# Minibinder swaps against tetratricopeptide repeat protein 9C

The target is tetratricopeptide repeat protein 9C, from Gnathostomata.

Target sequence: MQHNMNQKVLSVRVAPSPPPRSGTPGSQWCSPPSSSPGQRGQWNHGQVNPVERVEPSSQSCMGDVTSRIEQALHYKAEGNQCYREGHYQRAIGRYHRALMQLRGLETDAPSPLQAFGAEKVKLSKEQTELIEDTQATCYNNLAACLLQAEEVNYERVKDYSLKVLQKQPENVKALYRAGVAFHHLGDQERALHYLTKAARRLPNDANVKKYLQLTESKLN

Starting binder: VLPELFAEYDERLEQLESLVKFLTQRGKPFSRSDKRSIARALRRVDEAVALVDAEEAREAAEAGQ

Computed backbone of the complex, before any changes:
């Protein structure tokens, strides 16, 4: 199997020229998903007194992983709040901060720091699932934020949606957004592929049907 | 300004991730040259993060009035 079908040494690319028109924000496709059930504002945000947070620090390897996951969840919650307020650029920043905290914690991914002697920390199954779900949510929410812009960067929407699909191949929001992105980027065959998969999960969704029709007309 | 800084961060991070993936999939230990390339890519990511940090701090100071 050709897992790196490109032979490029580096993924290169510069953001594409801005498209002339915003994406197609459907209300359900442009909103982030609701917060996970375990996410609460009182523990996610600094309350009235920062002293309440006991300084945990660097005493433990598990504490370091746990601390980074907690920070990621905190940043994601801030991003969700910014998104609800319509502050999409700030939301983008918060979601990127969450992803920055999770960088290098993936179970199977090689860490760039291993080249310099860092040990790779072993994760529990629960931690692995939480990290992957948080990353997927952040990437989906980044794509949703980008689709709110007057000039949508569809290359970025594509990249974030594909990152979700790498771990969650049947994620309907990511399938739809990848399809929309490929359509606007001119790759109608890939657009059809992803939109058809989205339609299998949501056969009656008006936005999926619209983009299927638009994509099929471009292929004919 | 911030959207452009995050786009640059995203680009540099993607380049770092692709480099590490490529070098790892060769199935060989990282050479000294490989380690220098990774270190350079890491530095470029750190620089992009620093620019984001500075801009967010500047915006927070302006908004805190």
């Amino acid at each position: 199997m050709q897992h790196n079908m490109n032979q490029k040494v580096l993924s290169v690319r510069v953001a594409p020229s801005p498209p002339p028109r915003s994406g197609t924000p459907g209300s359900q496709w442009c909103s982030p998903p609701s917060s996970s059930p375990g996410q609460r504002g009182q523990w996610n945000h600094g309350q009235v007194n920062p002293v309440e947070r006991v300084e945990p620090s660097s005493q433990s390897c598990m504490g370091d992983v746990t601390s980074r996951i907690e920070q990621a969840l905190h940043y994601k919650a801030e991003g969700n709040q910014c998104y609800r307020e319509g502050h999409y650029q700030r939301a983008i920043g918060r979601y990127h901060r969450a992803l920055m905290q999770l960088r290098g914690l993936e179970t199977d991914a090689p860490s760039p720091l291993q080249a310099f002697g860092a040990e790779k920390v072993k994760l529990s199954k629960e931690q692995t699932e939480l990290i992957e779900d948080t990353q997927a949510t952040c990437y989906n929410n980044l794509a949703a934020c980008l689709l709110q812009a007057e000039e949508v960067n569809y290359e970025r929407v594509k990249d974030y949606s594909l990152k979700v699909l790498q771990k969650q191949p049947e994620n309907v929001k990511a399938l739809y957004r990848a399809g929309v992105a490929f359509h606007h980027l001119g790759d109608q065959e890939r657009a059809l592929h992803y939109l058809t998969k989205a339609a299998r999960r949501l056969p009656n969704d008006a936005n999926v049907k619209k983009y299927l029709q638009l994509t099929e007309s471009k292929l004919n | 300004v911030l959207p452009e800084l995050f786009a640059e961060y995203d680009e540099r991070l993607e380049q770092l991730e692709s480099l590490v993936k490529f070098l790892t999939q060769r199935g060989k230990p990282f050479s000294r040259s490989d380690k220098r390339s990774i270190a350079r890519a890491l530095r470029r990511v750190d620089e992009a993060v620093a620019l984001v940090d500075a801009e967010e701090a500047r915006e927070a100071a302006e908004a805190g009035q």

All structures and binding effects here are computed rather than measured, so they may be mistaken.

## L42→F and V52→R

The starting binder is the first reference. On its second helix, L42 rests against target P112 and F116, while V52 grazes target R97. With both swaps, predicted affinity is lowered relative to the reference. The mutant has no reliable pose, so contacts cannot explain the drop, and neither swap can be singled out.

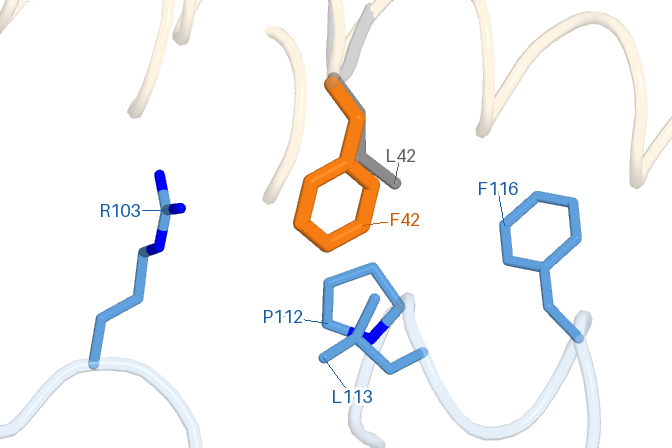
L42→F on the earlier pose, near target R103, P112, L113 and F116, with the old side chain gray, the new one orange and target residues blue. Each close-up shows one of several predicted models, with close polar atoms joined by dashes; only those that persist from model to model count as bonds in the text.

## P3→I and I38→D

Binder P3, early in the first helix, touches target Q89, and I38 on the second lies against target P112 and F116. This mutant's modelled grip is looser than before. Its placement is uncertain. Burying a carboxylate against proline and phenylalanine is probably costly, although the swap at position 3 may also contribute.

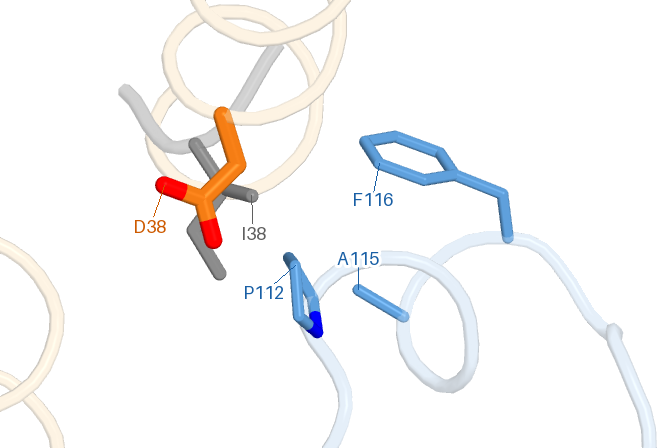
I38→D on the earlier pose, with target P112, A115 and F116.

## Q25→M

Q25, on the binder's first helix, has no lasting contact with the target. It would seem that methionine leaves predicted affinity about where it was, and the reference stays. No dependable pose emerges to show what M25 does.

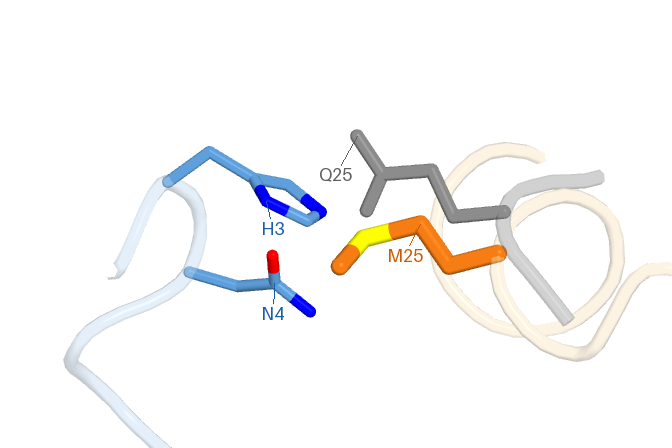
Q25→M on the earlier pose, with target H3 and N4.

## Q25→S

Consider a small polar serine in place of the same unengaged glutamine. Computed affinity is neither appreciably raised nor lowered, so Q25 is kept. The pose shifts, but S25 finds no steady partner either. Both swaps suggest that this position matters little to the interface.

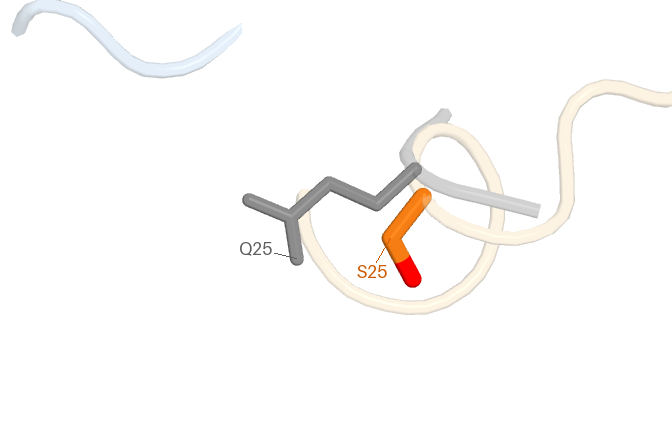
Q25→S, with the old binder laid onto the new pose and no target residue close enough to draw.

## D10→R and L42→Y

Binder D10, on the first helix, lies against target Y160 and hydrogen-bonds to it, while L42 touches target P112 and F116. The mutant's predicted grip is looser than the reference's. It cannot be placed reliably. The charge reversal, the bulkier ring or both could be responsible.

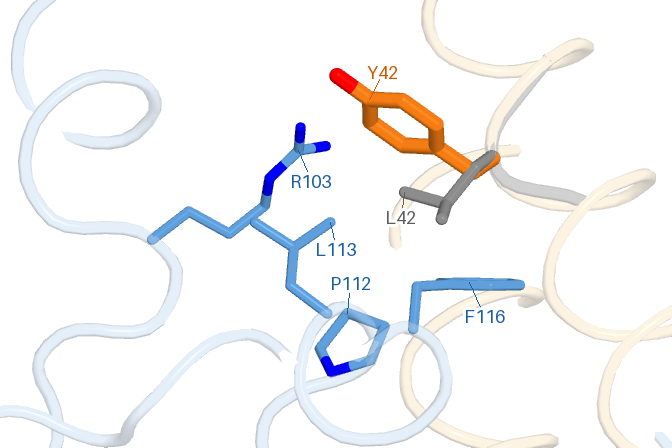
L42→Y on the earlier pose, with target R103, P112, L113 and F116.

## F6→Y

F6, on the binder's first helix, sits over target G93 and H96, and the swap adds a hydroxyl to its ring. It would seem that tyrosine leaves predicted affinity far higher, and this mutant becomes the reference.

Y6 keeps the same partners, but the pose shifts. Binder Y9 and D10 now press against target H96, and D10 gains a salt bridge to target R156. No hydrogen bond is seen for the hydroxyl itself, so the benefit may come from reseating the helix while the ring still covers the space above the glycine.

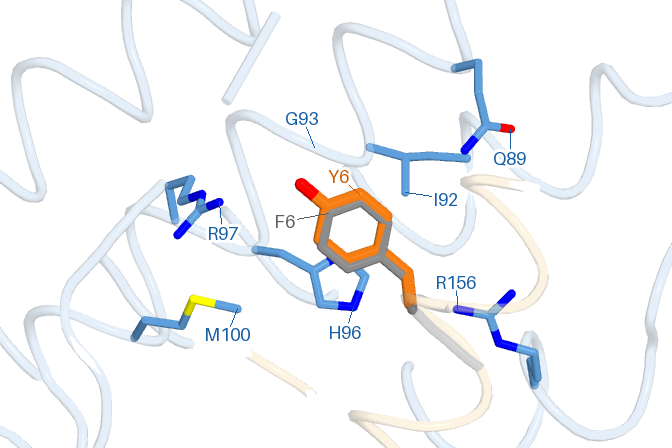
F6→Y, with the old binder laid onto the new pose, among target residues including G93, H96 and R156.

## L16→A

Consider trimming binder L16, which leans on target P112 from the first helix, to alanine. Relative to the reference, predicted affinity is greatly lowered. A16 hardly reaches P112. In the shifted pose, binder E17 moves against that proline and loses its salt bridge to target K163. In this background, leucine probably supplies nonpolar contact and helps position the helix.

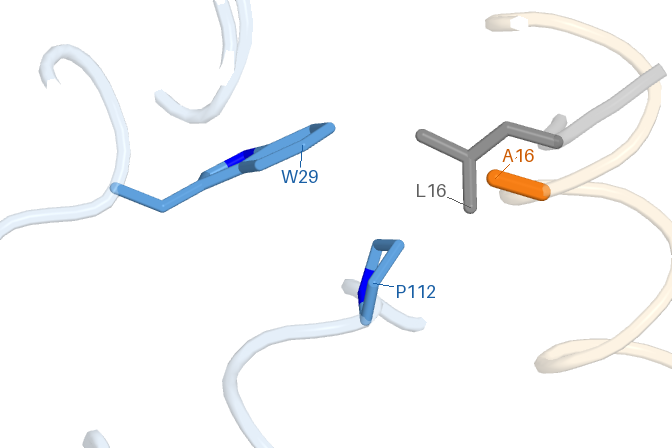
L16→A, with target W29 and P112.

## Y6→E and E17→Q

Binder Y6 covers target G93 and H96, and binder E17 pairs with target K163. This mutant's computed grip is far looser than before. No trustworthy pose is found. The swaps remove an aromatic surface and a salt-bridging charge together, and either loss could matter.

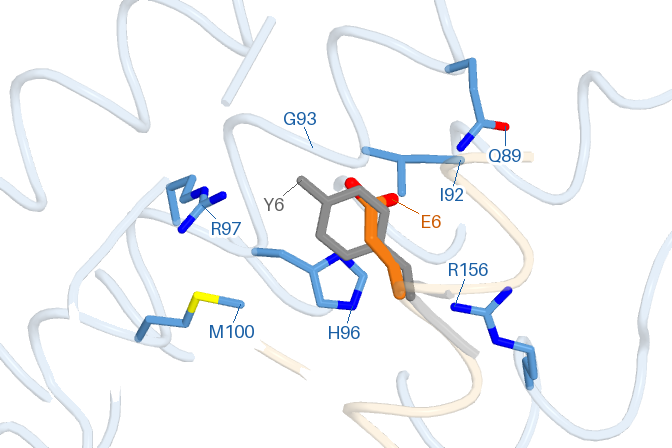
Y6→E on the earlier pose, among target residues including G93, H96 and R156.

## V49→I

V49, on the binder's second helix, only brushes target R97, M100 and R103. It would seem that isoleucine, just one carbon larger, leaves modelled affinity much lower. I49 holds no steady contact, and the binder shifts. Its K35 reaches target A115, but Y9 and D10 no longer nestle against target H96, and its E17 leaves target K163 and sits near the like-charged target E106. A small addition here appears to unseat the other helix.

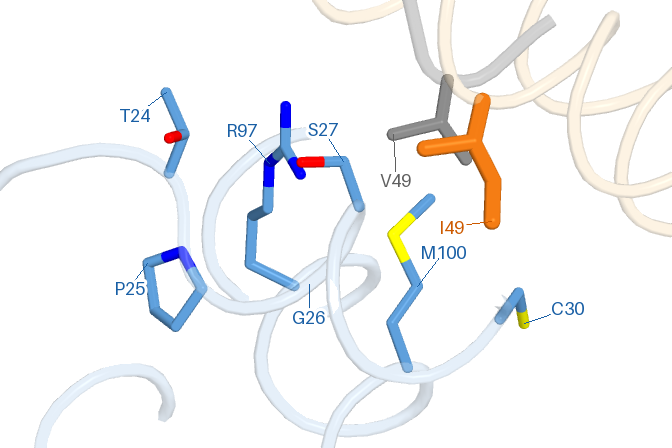
V49→I, among target residues including R97 and M100.

## V49→Y

Consider tyrosine in place of the same lightly engaged valine. Predicted affinity is sharply lowered relative to the reference. Y49 hydrogen-bonds to target R97 and Q101 and lies against M100, but the binder adopts a different pose. Together with isoleucine, this suggests that the reference arrangement does not readily accept a side chain larger than valine here.

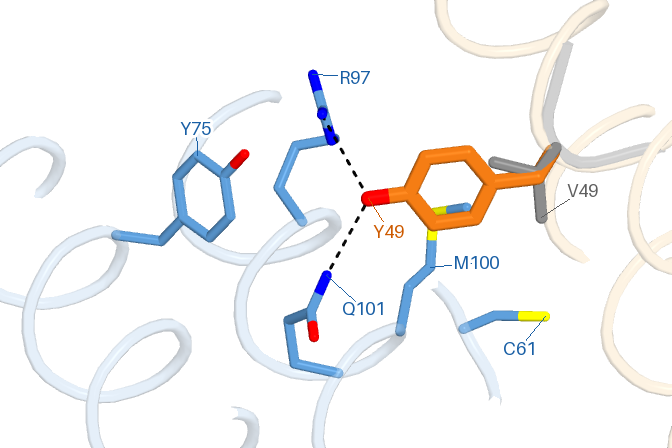
V49→Y, with the old binder laid onto the new pose, near target R97, M100 and Q101.

## L42→F

Binder L42, which touches target P112 in the current reference, now becomes phenylalanine with no accompanying swap. The mutant's expected grip is much looser than before. F42 reaches target R103, P112 and F116, yet the pose shifts and binder A7 loses target R156. The ring may be too bulky to fit without displacing the binder, even though it touches more of the target.

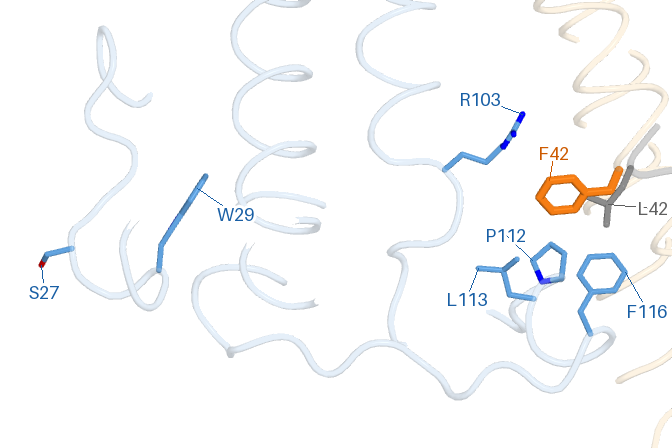
L42→F, among target residues including R103, P112 and F116.

## V45→Y and D53→S

On the binder's second helix, V45 skims target R103 and D53 forms a salt bridge with target R97. It would seem that these swaps leave predicted affinity far lower. Y45 lies along R103 and hydrogen-bonds to it, while S53 holds R97 by a hydrogen bond only. As the pose shifts, binder D10 loses target H96 and binder E17 nears target E106. The lost charge pair and the added bulk are both plausible causes.

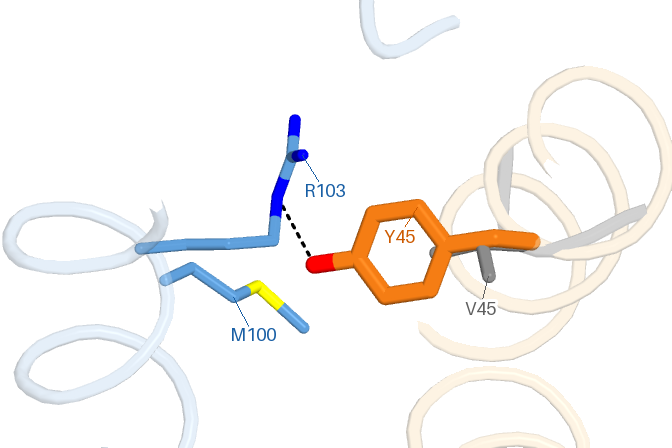
V45→Y, with the old binder laid onto the new pose, beside target M100 and R103.

## L42→N

Consider replacing binder L42, still against target P112, with asparagine. Relative to the reference, predicted affinity is raised, and N42 joins Y6 in the new reference.

N42 keeps the proline contact and adds a hydrogen bond to target R103. The pose shifts, bringing binder V45 against R103 and moving binder I38 from target F116 to A115. A compact polar amide probably suits this spot between an arginine and a proline better than leucine or an aromatic ring does.

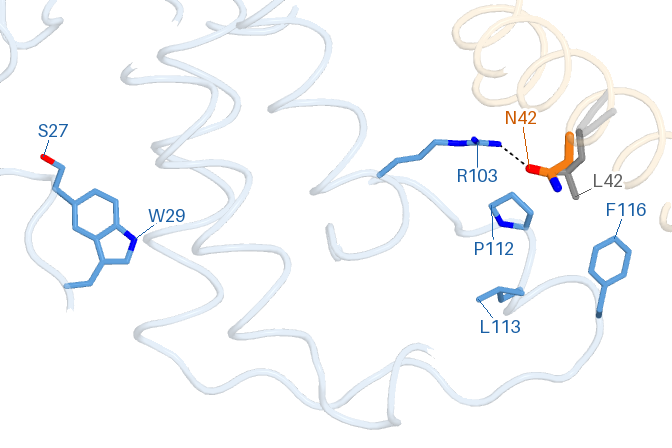
L42→N, among target residues including R103, P112 and L113.

## D46→Q and E56→D

Two acids on the binder's second helix form salt bridges, D46 with target R103 and E56 with target R94 and R97. The double mutant's predicted grip is far looser than before. The shorter D56 keeps both bridges, whereas neutral Q46 scarcely meets R103, and the shifted binder loses the bridge from its E17 to target K163. Losing the charge at 46 seems the likelier cause, but neither swap is tested alone.

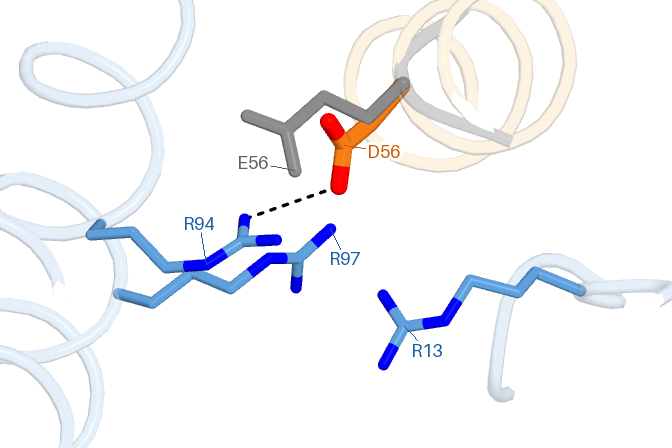
E56→D, with the old binder laid onto the new pose, beside target R13, R94 and R97.

## P3→M and L16→A

On the binder's first helix, P3 touches target Q89 and L16 touches target P112. It would seem that this pair leaves computed affinity higher, and both swaps are carried forward.

M3 reaches target I92 as well as Q89. A16 stays against P112, joined by binder E17 and V20, although binder N42 loses its hydrogen bond to target R103. Methionine's nonpolar reach may help, and alanine may let the helix settle nearer the target loop. L16→A alone is strongly disfavored in the earlier background, so its cost is either outweighed or altered here, and neither swap can take sole credit.

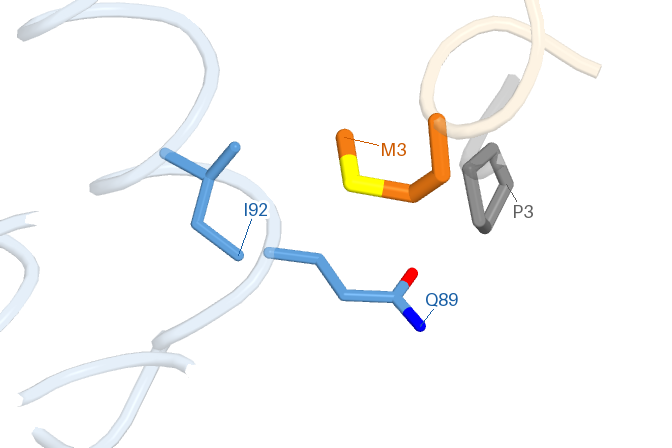
P3→M, with target Q89 and I92.

## P3→M, F6→Y, L16→A and L42→N together

The best design overall carries these four swaps. It has a confidently modelled interface and is predicted to bind far better than the starting binder.

Final binder: VLMELYAEYDERLEQAESLVKFLTQRGKPFSRSDKRSIARANRRVDEAVALVDAEEAREAAEAGQ

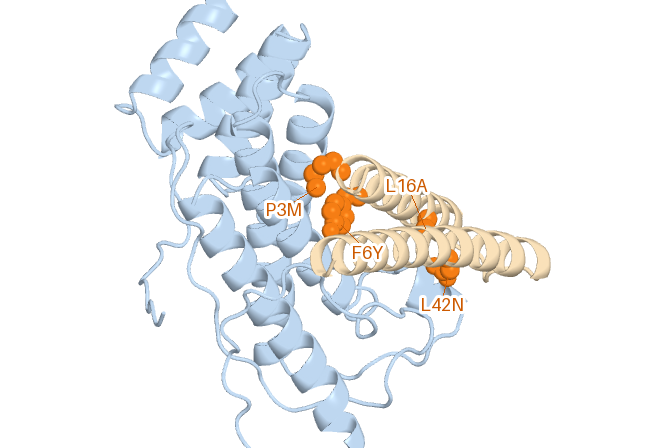
The whole final complex, with the target pale blue, the binder pale orange and the side chains that differ from the start as orange spheres.

## What the target wants from a binder

On the binder's first helix, the predictions favor tyrosine at 6 over target G93 and H96, with aspartate at 10 engaging target H96, R156 and Y160. Methionine at 3 and alanine at 16 are favored as a pair. Nonpolar binder residues V20, F30, I38 and A39 cover the target stretch from P110 to F116, beside a compact polar asparagine at 42 that hydrogen-bonds to the backbone of target P112.

The favored design also meets the target's basic residues with acids: binder E14 and E17 for K163, D46 for R103, D53 for R97, and E56 for R94 and R97.

The predictions disfavor aromatic rings at binder position 42, larger side chains at 49 and, in the one background tested, trimming L16 alone. Less certainly, since the evidence comes from paired swaps, they disfavor acids at 6 or 38 and removing the negative charge at 10, 17, 46 or 53.